Biochemist: The target is an HTH cro/C1-type domain-containing protein.

Its sequence is: MNIKNQTQDRQQILIDLYMQYLLNEITLGQLLAYLRKNILSMSQEQYANLVGISRRTLTDIEQDKGKLTQSVLDKVFKPLGLKAGLVPTHEHIVKKIIKPLE

The starting minibinder is: HKTEAEAKAELTALVEKYLANDPDIVEFIKKVLDKAKEYSEEDLAWAVYWMLMGAGDLSEENLDEIVDVLEEFAELAQ

Backbone model:
Amino acid sequence: MNIKNQTQDRQQILIDLYMQYLLNEITLGQLLAYLRKNILSMSQEQYANLVGISRRTLTDIEQDKGKLTQSVLDKVFKPLGLKAGLVPTHEHIVKKIIKPLE
Amino acid sequence: HKTEAEAKAELTALVEKYLANDPDIVEFIKKVLDKAKEYSEEDLAWAVYWMLMGAGDLSEENLDEIVDVLEEFAELAQ
Repeated sequence: MNIKNQTQDRQQILIDLYMQYLLNEITLGQLLAYLRKNILSMSQEQYANLVGISRRTLTDIEQDKGKLTQSVLDKVFKPLGLKAGLVPTHEHIVKKIIKPLE
Repeated sequence: HKTEAEAKAELTALVEKYLANDPDIVEFIKKVLDKAKEYSEEDLAWAVYWMLMGAGDLSEENLDEIVDVLEEFAELAQ
């Protein structure tokens, strides 16, 4: 298997999903679920074990339920290469941030 | 002729050496390696590779060294 030749496809998946999240097209929980499945190919059980939370807690997070602390957010997104942060509420500001990446 | 245990030890040592600045990522990788039988060969290699890519400044040469051992371990763990 040549793992490096397939990296660009997975990086593009991350970029596309993160942009959808920034544009409010998907929720934080949907972002987590899509990245878990499409980047790491892990079940909820495998991923919950990896990041040290219960499967019930992971399911709640992915369904946008329950209360999230910043420490939990950082923990569940760290294997995916993301950390908790602030996103501008104004769409035109978000679009200015995204455009430099073009 | 390398055993799974030898490949795992070599891989763990390289990860600890090159990702010393990211102890959480090192811990995540170790957890995946410890549960290698729960993953297909491809899924195991890819999960570890993705976390390596996110962990810090790895030179191309160092990343290639880790990937060679990672692919070998993933085969042996089947």

Structural biologist: Every structure here, and every gain, loss or neutral effect, is computed rather than measured.

Biochemist: What does M51->V, in the binder's third helix, do?

Structural biologist: It is predicted to be deleterious. Valine still rests against target P79, as methionine does. Elsewhere, binder F28 and V32 gain contacts with target Y47 and L50, respectively, but binder D24 and F28 let go of target K78, breaking the D24 salt bridge. The shorter, branched side chain may change how the neighboring helix sits.

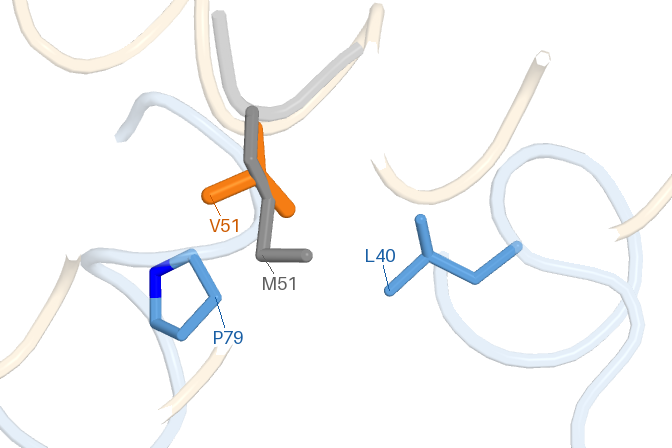
M51->V, with the old side chain in gray, the new one in orange, and target L40 and P79 in blue. Here and below, any dashes link polar atoms that lie close in one sampled model; the text follows the consensus of the predictions, so the two can differ.

Biochemist: And W50->A, next door?

Structural biologist: Predicted affinity is lower. The tryptophan lies among target R10, Q11, L14, I39, L40 and L80, and hydrogen bonds to the L80 backbone. Alanine only grazes I39. Binder A45 and L70 pick up contacts with target I3, but these apparently cannot make up for a vacated, largely hydrophobic pocket.

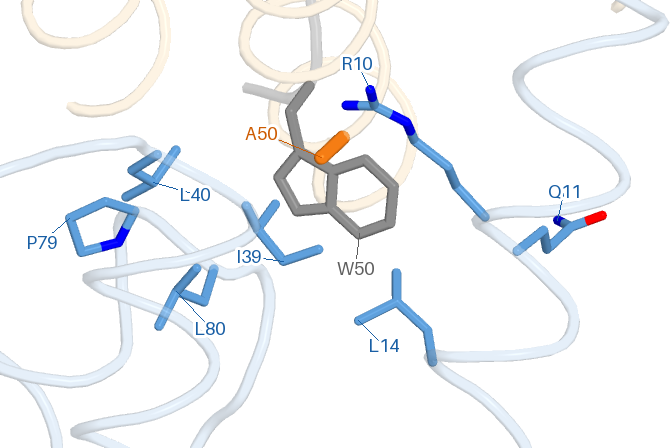
W50->A with target R10, Q11, L14, I39, L40, P79 and L80.

Biochemist: What about T3->S, in the loop at the binder's N-terminus?

Structural biologist: That is predicted to be neutral. Neither residue makes lasting contact with the target, so the missing methyl group probably matters little. The parent sequence keeps threonine.

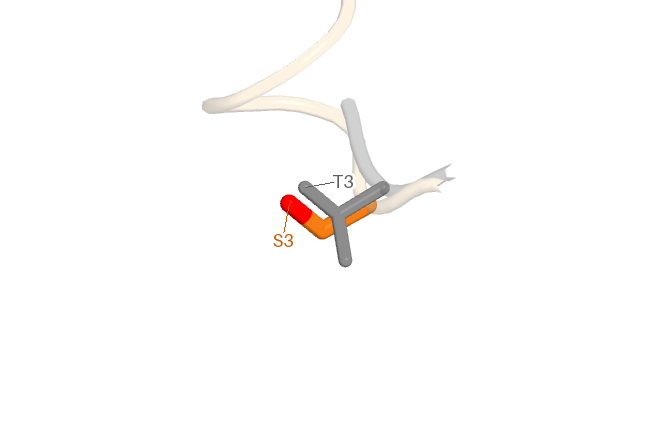
T3->S, with no target residue close enough to be drawn.

Biochemist: Back at position 51, how does M51->E fare?

Structural biologist: Predicted affinity is much lower. Glutamate still meets target P79, but binder I25 and F28 lose target K78, and binder W50 loses its hydrogen bond to the target L80 backbone. Binder V32 gains contact with target L50. A charge is probably costly in these nonpolar surroundings, and both glutamate and valine seem to fit less well than flexible, hydrophobic methionine.

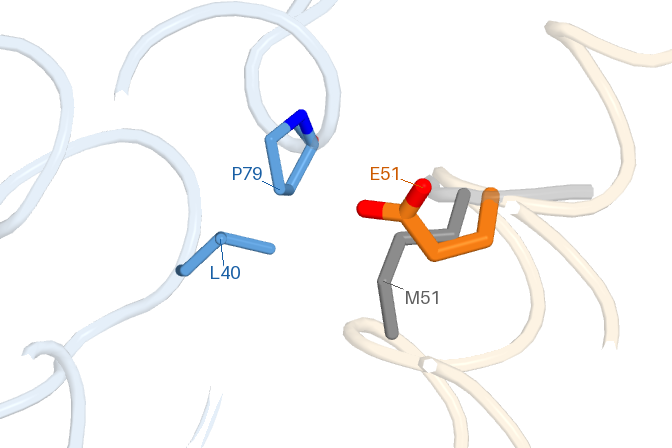
M51->E beside target L40 and P79.

Biochemist: What happens with E38->P in the second helix?

Structural biologist: The mutation is predicted to be deleterious. The backbone of binder E38 hydrogen bonds to target Q46, whereas proline hardly reaches that residue. Proline lacks an amide hydrogen and restricts the backbone, so it may distort this end of the helix.

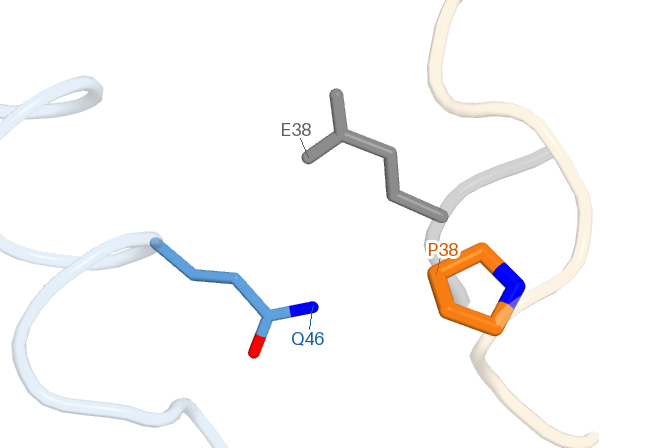
E38->P with target Q46.

Biochemist: And V26->I, earlier in that helix?

Structural biologist: Predicted affinity is about the same. Neither side chain engages the target consistently, and the swap preserves a branched, hydrophobic residue. Valine stays.

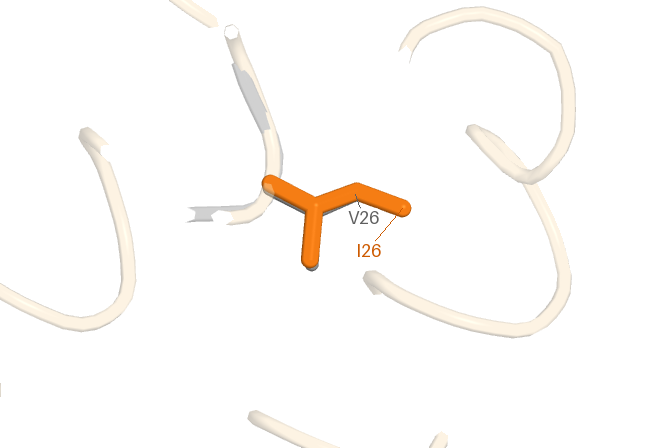
V26->I, with no target residue near enough to show.

Biochemist: How about D64->Q in the fourth helix?

Structural biologist: It is predicted to be neutral. The aspartate's salt bridge with target K4 becomes a hydrogen bond from glutamine. Either that is an adequate substitute or the interaction contributes little. The mutation is not carried forward.

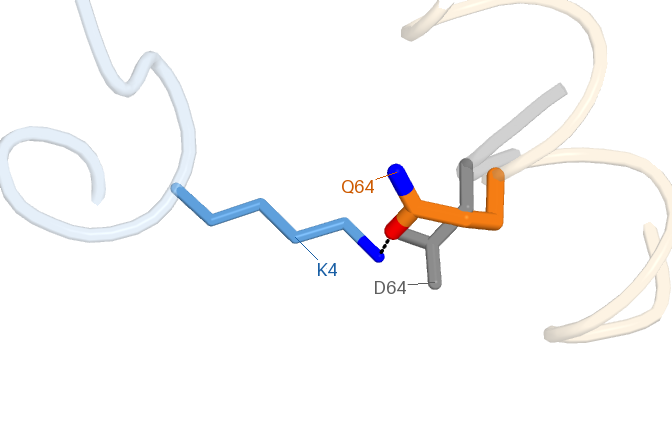
D64->Q with target K4.

Biochemist: What does A47->V do in the third helix?

Structural biologist: This mutant has lower predicted affinity. Alanine only brushes target L40 and M42, while valine sits against both, so the contacts alone don't explain the result. One possibility is that a side chain branching so near the backbone fits this helical site poorly.

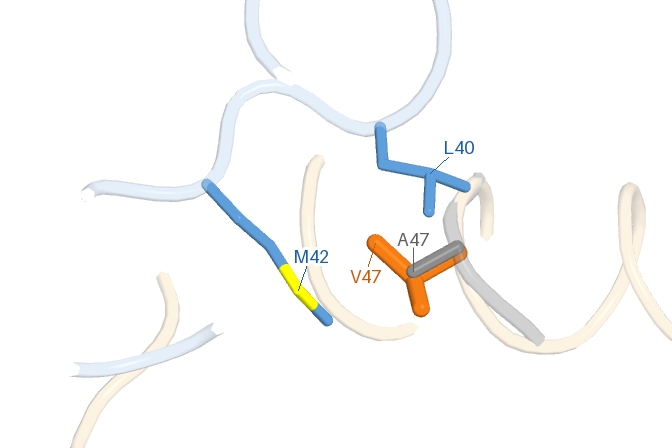
A47->V beside target L40 and M42.

Biochemist: What is the prediction for W50->F?

Structural biologist: It is predicted to be deleterious. Phenylalanine keeps target L14, I39 and L80 but gives up R10, Q11 and L40, and it has no ring NH to donate to the L80 backbone. Binder M51 also loses target P79. An aromatic ring alone seems insufficient here.

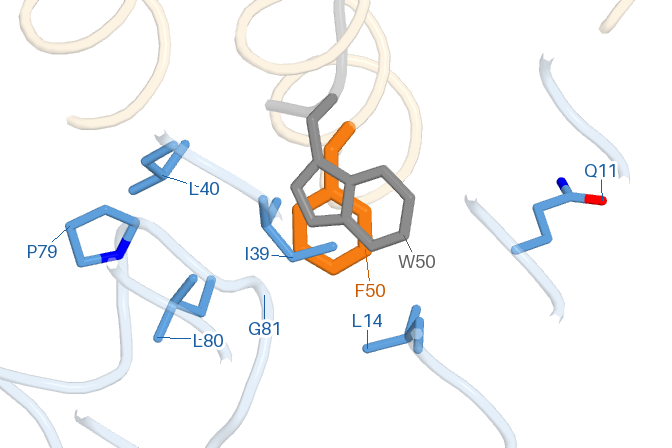
W50->F with target Q11, L14, I39, L40, P79, L80 and G81.

Biochemist: And D64->G?

Structural biologist: Predicted affinity is essentially unchanged. The salt bridge to target K4 disappears, and glycine puts nothing in its place. Together with the glutamine mutant, this suggests the bridge is dispensable, as solvent-exposed ion pairs often are. The parent sequence retains aspartate.

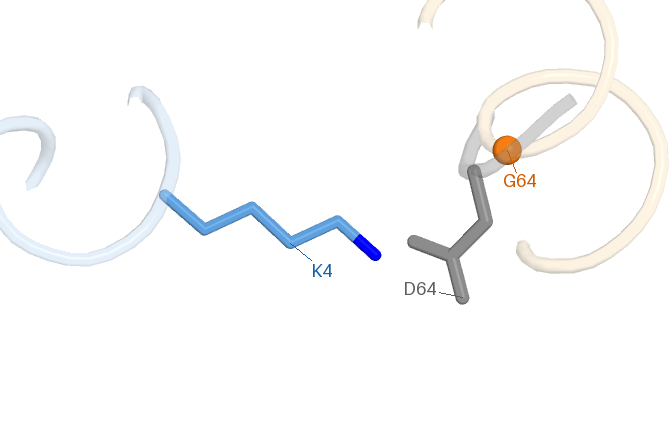
D64->G with target K4.

Biochemist: How does W50->S compare with the parent sequence?

Structural biologist: Its predicted affinity is lower. Serine hydrogen bonds to the backbone of target P79 but loses the tryptophan's extensive packing. Nearby contacts shuffle: binder W46, for example, trades packing against target I3 for I39, and binder Y49 loses target K4. A small polar group apparently cannot replace the large ring.

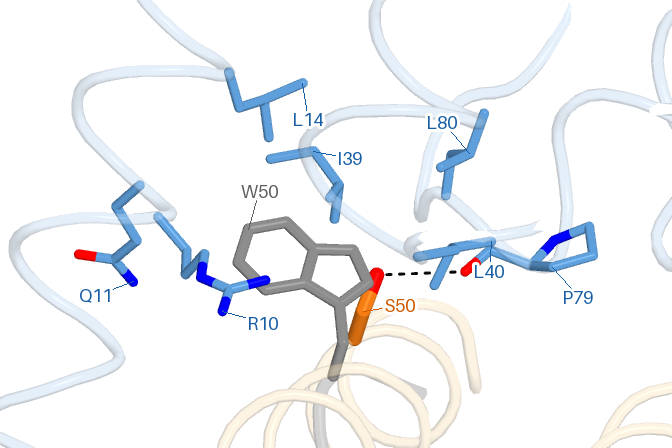
W50->S with target R10, Q11, L14, I39, L40, P79 and L80.

Biochemist: What about F28->M in the second helix?

Structural biologist: That is predicted to be beneficial. Methionine keeps the phenylalanine's contacts with target L50, K78 and P79 and also reaches V51. Its flexible chain may follow this mostly hydrophobic surface better than a rigid ring. Meanwhile, binder E42 gains a hydrogen bond to target Q6, and binder D24 loses its salt bridge with target K78. This mutant becomes the parent sequence.

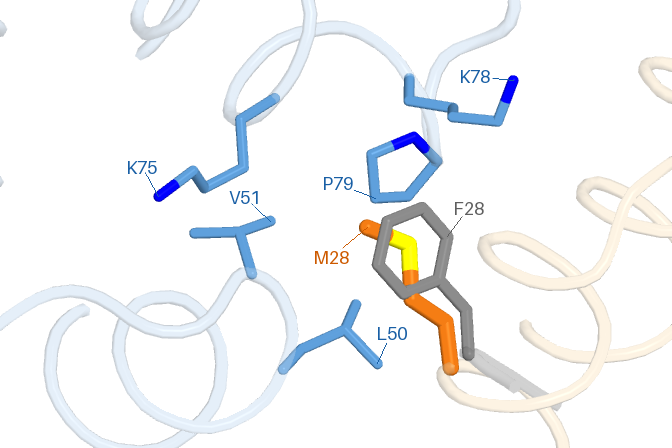
F28->M with target L50, V51, K75, K78 and P79.

Biochemist: On that background, what does Y49->E do in the third helix?

Structural biologist: Predicted affinity is lower. Tyrosine lies across target I3, K4 and T7, whereas glutamate only skims I3. Binder W46 also loses target I3, and binder D64 loses its bridge to target K4. Despite the nearby lysine, this patch seems to prefer a broad ring to a negative charge.

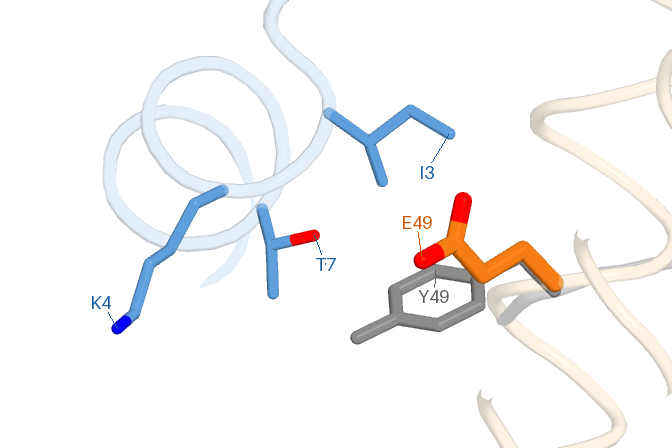
Y49->E beside target I3, K4 and T7.

Biochemist: And A47->Q?

Structural biologist: Predicted affinity is higher, and the mutation joins M28 in the parent sequence. Where alanine scarcely meets target L40 and M42, glutamine lies against both and hydrogen bonds to the L40 backbone. Valine contacts the same residues without benefit, so glutamine's reach and amide group probably make the difference. Elsewhere, binder E38 now bonds to target Q46 through its side chain instead of its backbone, and binder E42 loses its bond to target Q6.

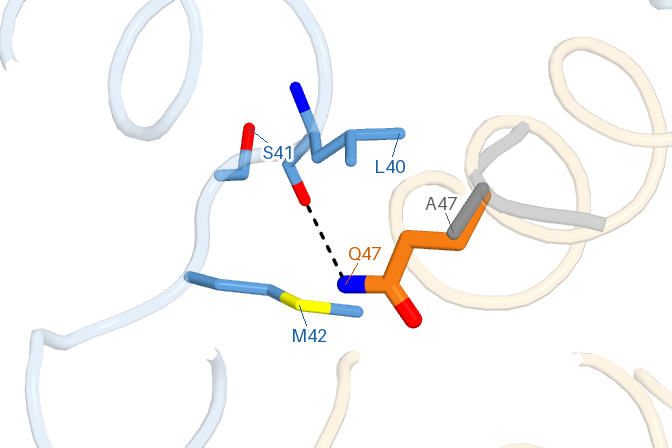
A47->Q with target L40, S41 and M42.

Biochemist: How does E38->R turn out?

Structural biologist: It is predicted to be deleterious. Glutamate's hydrogen bond to target Q46 gives way to a glancing contact from arginine. Binder Y39 also loses target M42, and binder D43 loses target S41. Both proline and arginine forfeit a bond to Q46, which suggests that this polar link helps seat the region.

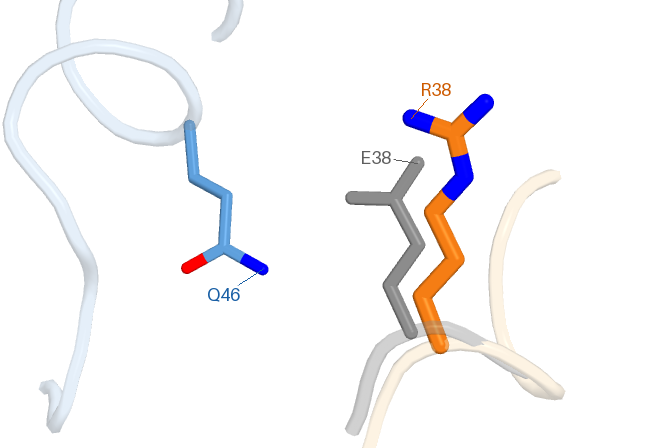
E38->R with target Q46.

Biochemist: What about W46->E in the third helix?

Structural biologist: This one is predicted to be beneficial. Tryptophan contacts target I3, Q6, T7 and R10. Glutamate still lies against I3, T7 and R10 and adds hydrogen bonds to Q6 and T7. Binder E42 gains packing and a hydrogen bond from its own backbone to target Q6, and binder D43 forms a salt bridge with target R10. A smaller, polar residue probably suits this largely polar patch and lets its neighbors approach. The parent sequence now carries E46 too.

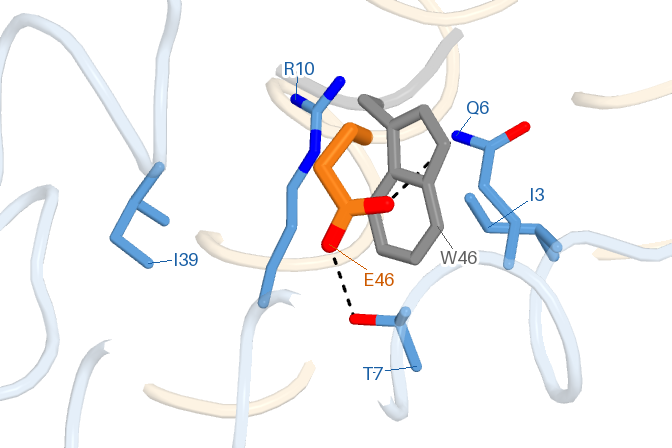
W46->E with target I3, Q6, T7, R10 and I39.

Biochemist: What happens with W50->Y?

Structural biologist: It is predicted to be strongly deleterious. Tyrosine retains target R10, I39, L40 and L80, but loses Q11, L14 and the hydrogen bond to the L80 backbone. Among other shifts, binder M28 replaces binder D24 against target K78, and the bridge from binder D43 to target R10 breaks. Tyrosine can donate a hydrogen bond, but presumably not from where tryptophan's ring NH sits.

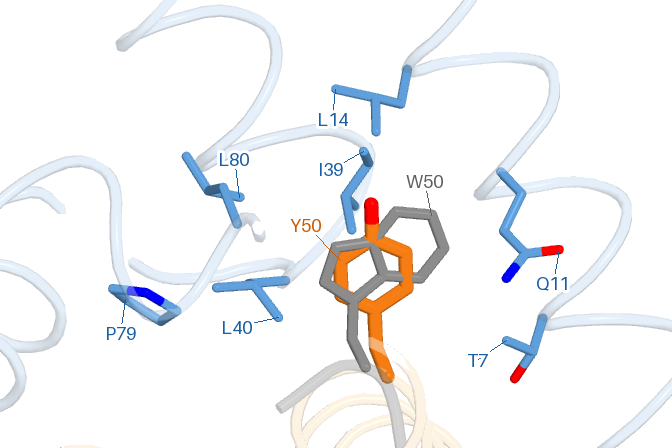
W50->Y with target T7, Q11, L14, I39, L40, P79 and L80.

Biochemist: And the reversion Q47->A, now that E46 is present?

Structural biologist: Predicted affinity is lower. Alanine loses the hydrogen bond to the target L40 backbone and most of the contact with L40 and M42. The bond from binder E38 to target Q46 and the bridge from binder D43 to target R10 also go. Some new contacts with target Q6 and T7 apparently don't compensate, so glutamine stays.

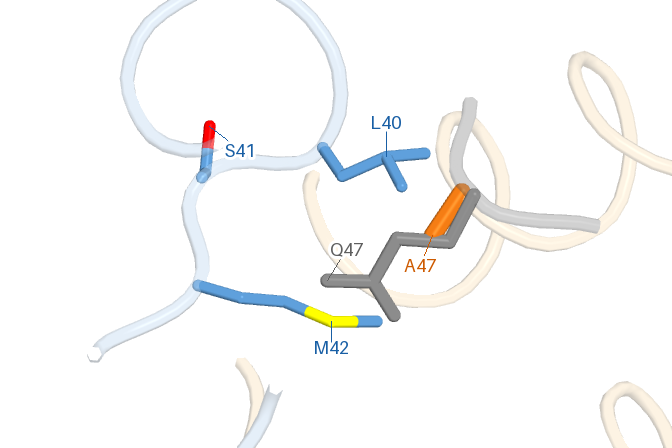
Q47->A with target L40, S41 and M42.

Biochemist: What does Y39->F do, in the loop after the second helix?

Structural biologist: It is predicted to be neutral. Both rings rest against target M42 and Q46, suggesting that the hydroxyl adds little. The parent sequence keeps tyrosine.

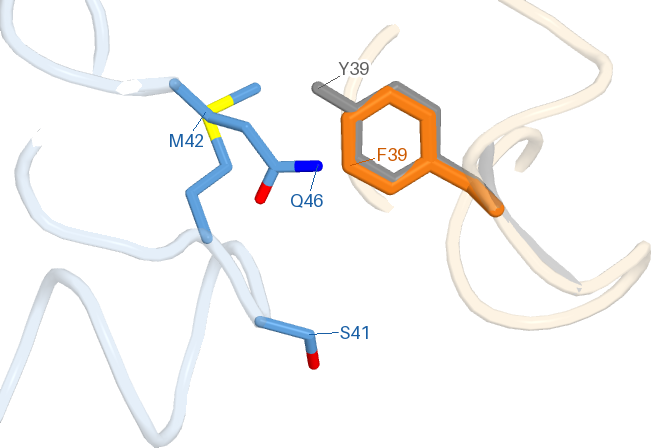
Y39->F beside target S41, M42 and Q46.

Biochemist: Which design comes out best overall?

Structural biologist: The F28->M/W46->E/A47->Q mutant. Its predicted affinity is much higher than that of the starting design, and its interface is modelled with confidence.

Its sequence is: HKTEAEAKAELTALVEKYLANDPDIVEMIKKVLDKAKEYSEEDLAEQVYWMLMGAGDLSEENLDEIVDVLEEFAELAQ

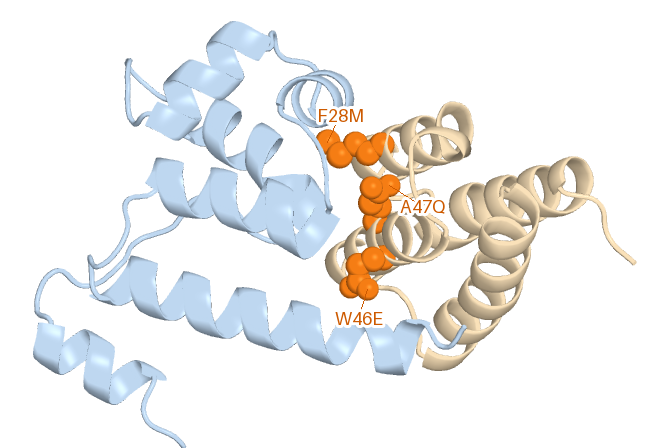
The whole final complex, with the target in pale blue, the binder in pale orange, and the side chains changed by F28->M/W46->E/A47->Q as orange spheres.

Biochemist: So what does this target want from a binder?

Structural biologist: The predictions favor an interface built around the binder's third helix. Tryptophan at 50 fills the pocket lined by target L14, I39, L40 and L80 and bonds to the L80 backbone. Around it, they favor glutamate at 46 for target Q6 and T7, glutamine at 47 for the target L40 backbone, tyrosine at 49 across target I3, K4 and T7, and methionine at 51 against target P79.

On the binder's second helix and the following loop, they favor methionine at 28 for target L50, V51 and P79, glutamate at 38 to hydrogen bond with target Q46, and either tyrosine or phenylalanine at 39. Binder positions 3, 26 and 64 tolerate the mutations tried.

The predictions argue against replacing binder W50, even with another aromatic residue, and against valine or especially glutamate at 51, glutamate at 49, alanine or valine at 47, and proline or arginine at 38. They favor well-fitting hydrophobic side chains on the target's nonpolar patches, with hydrogen bonding partners where it offers polar side chains or free backbone groups.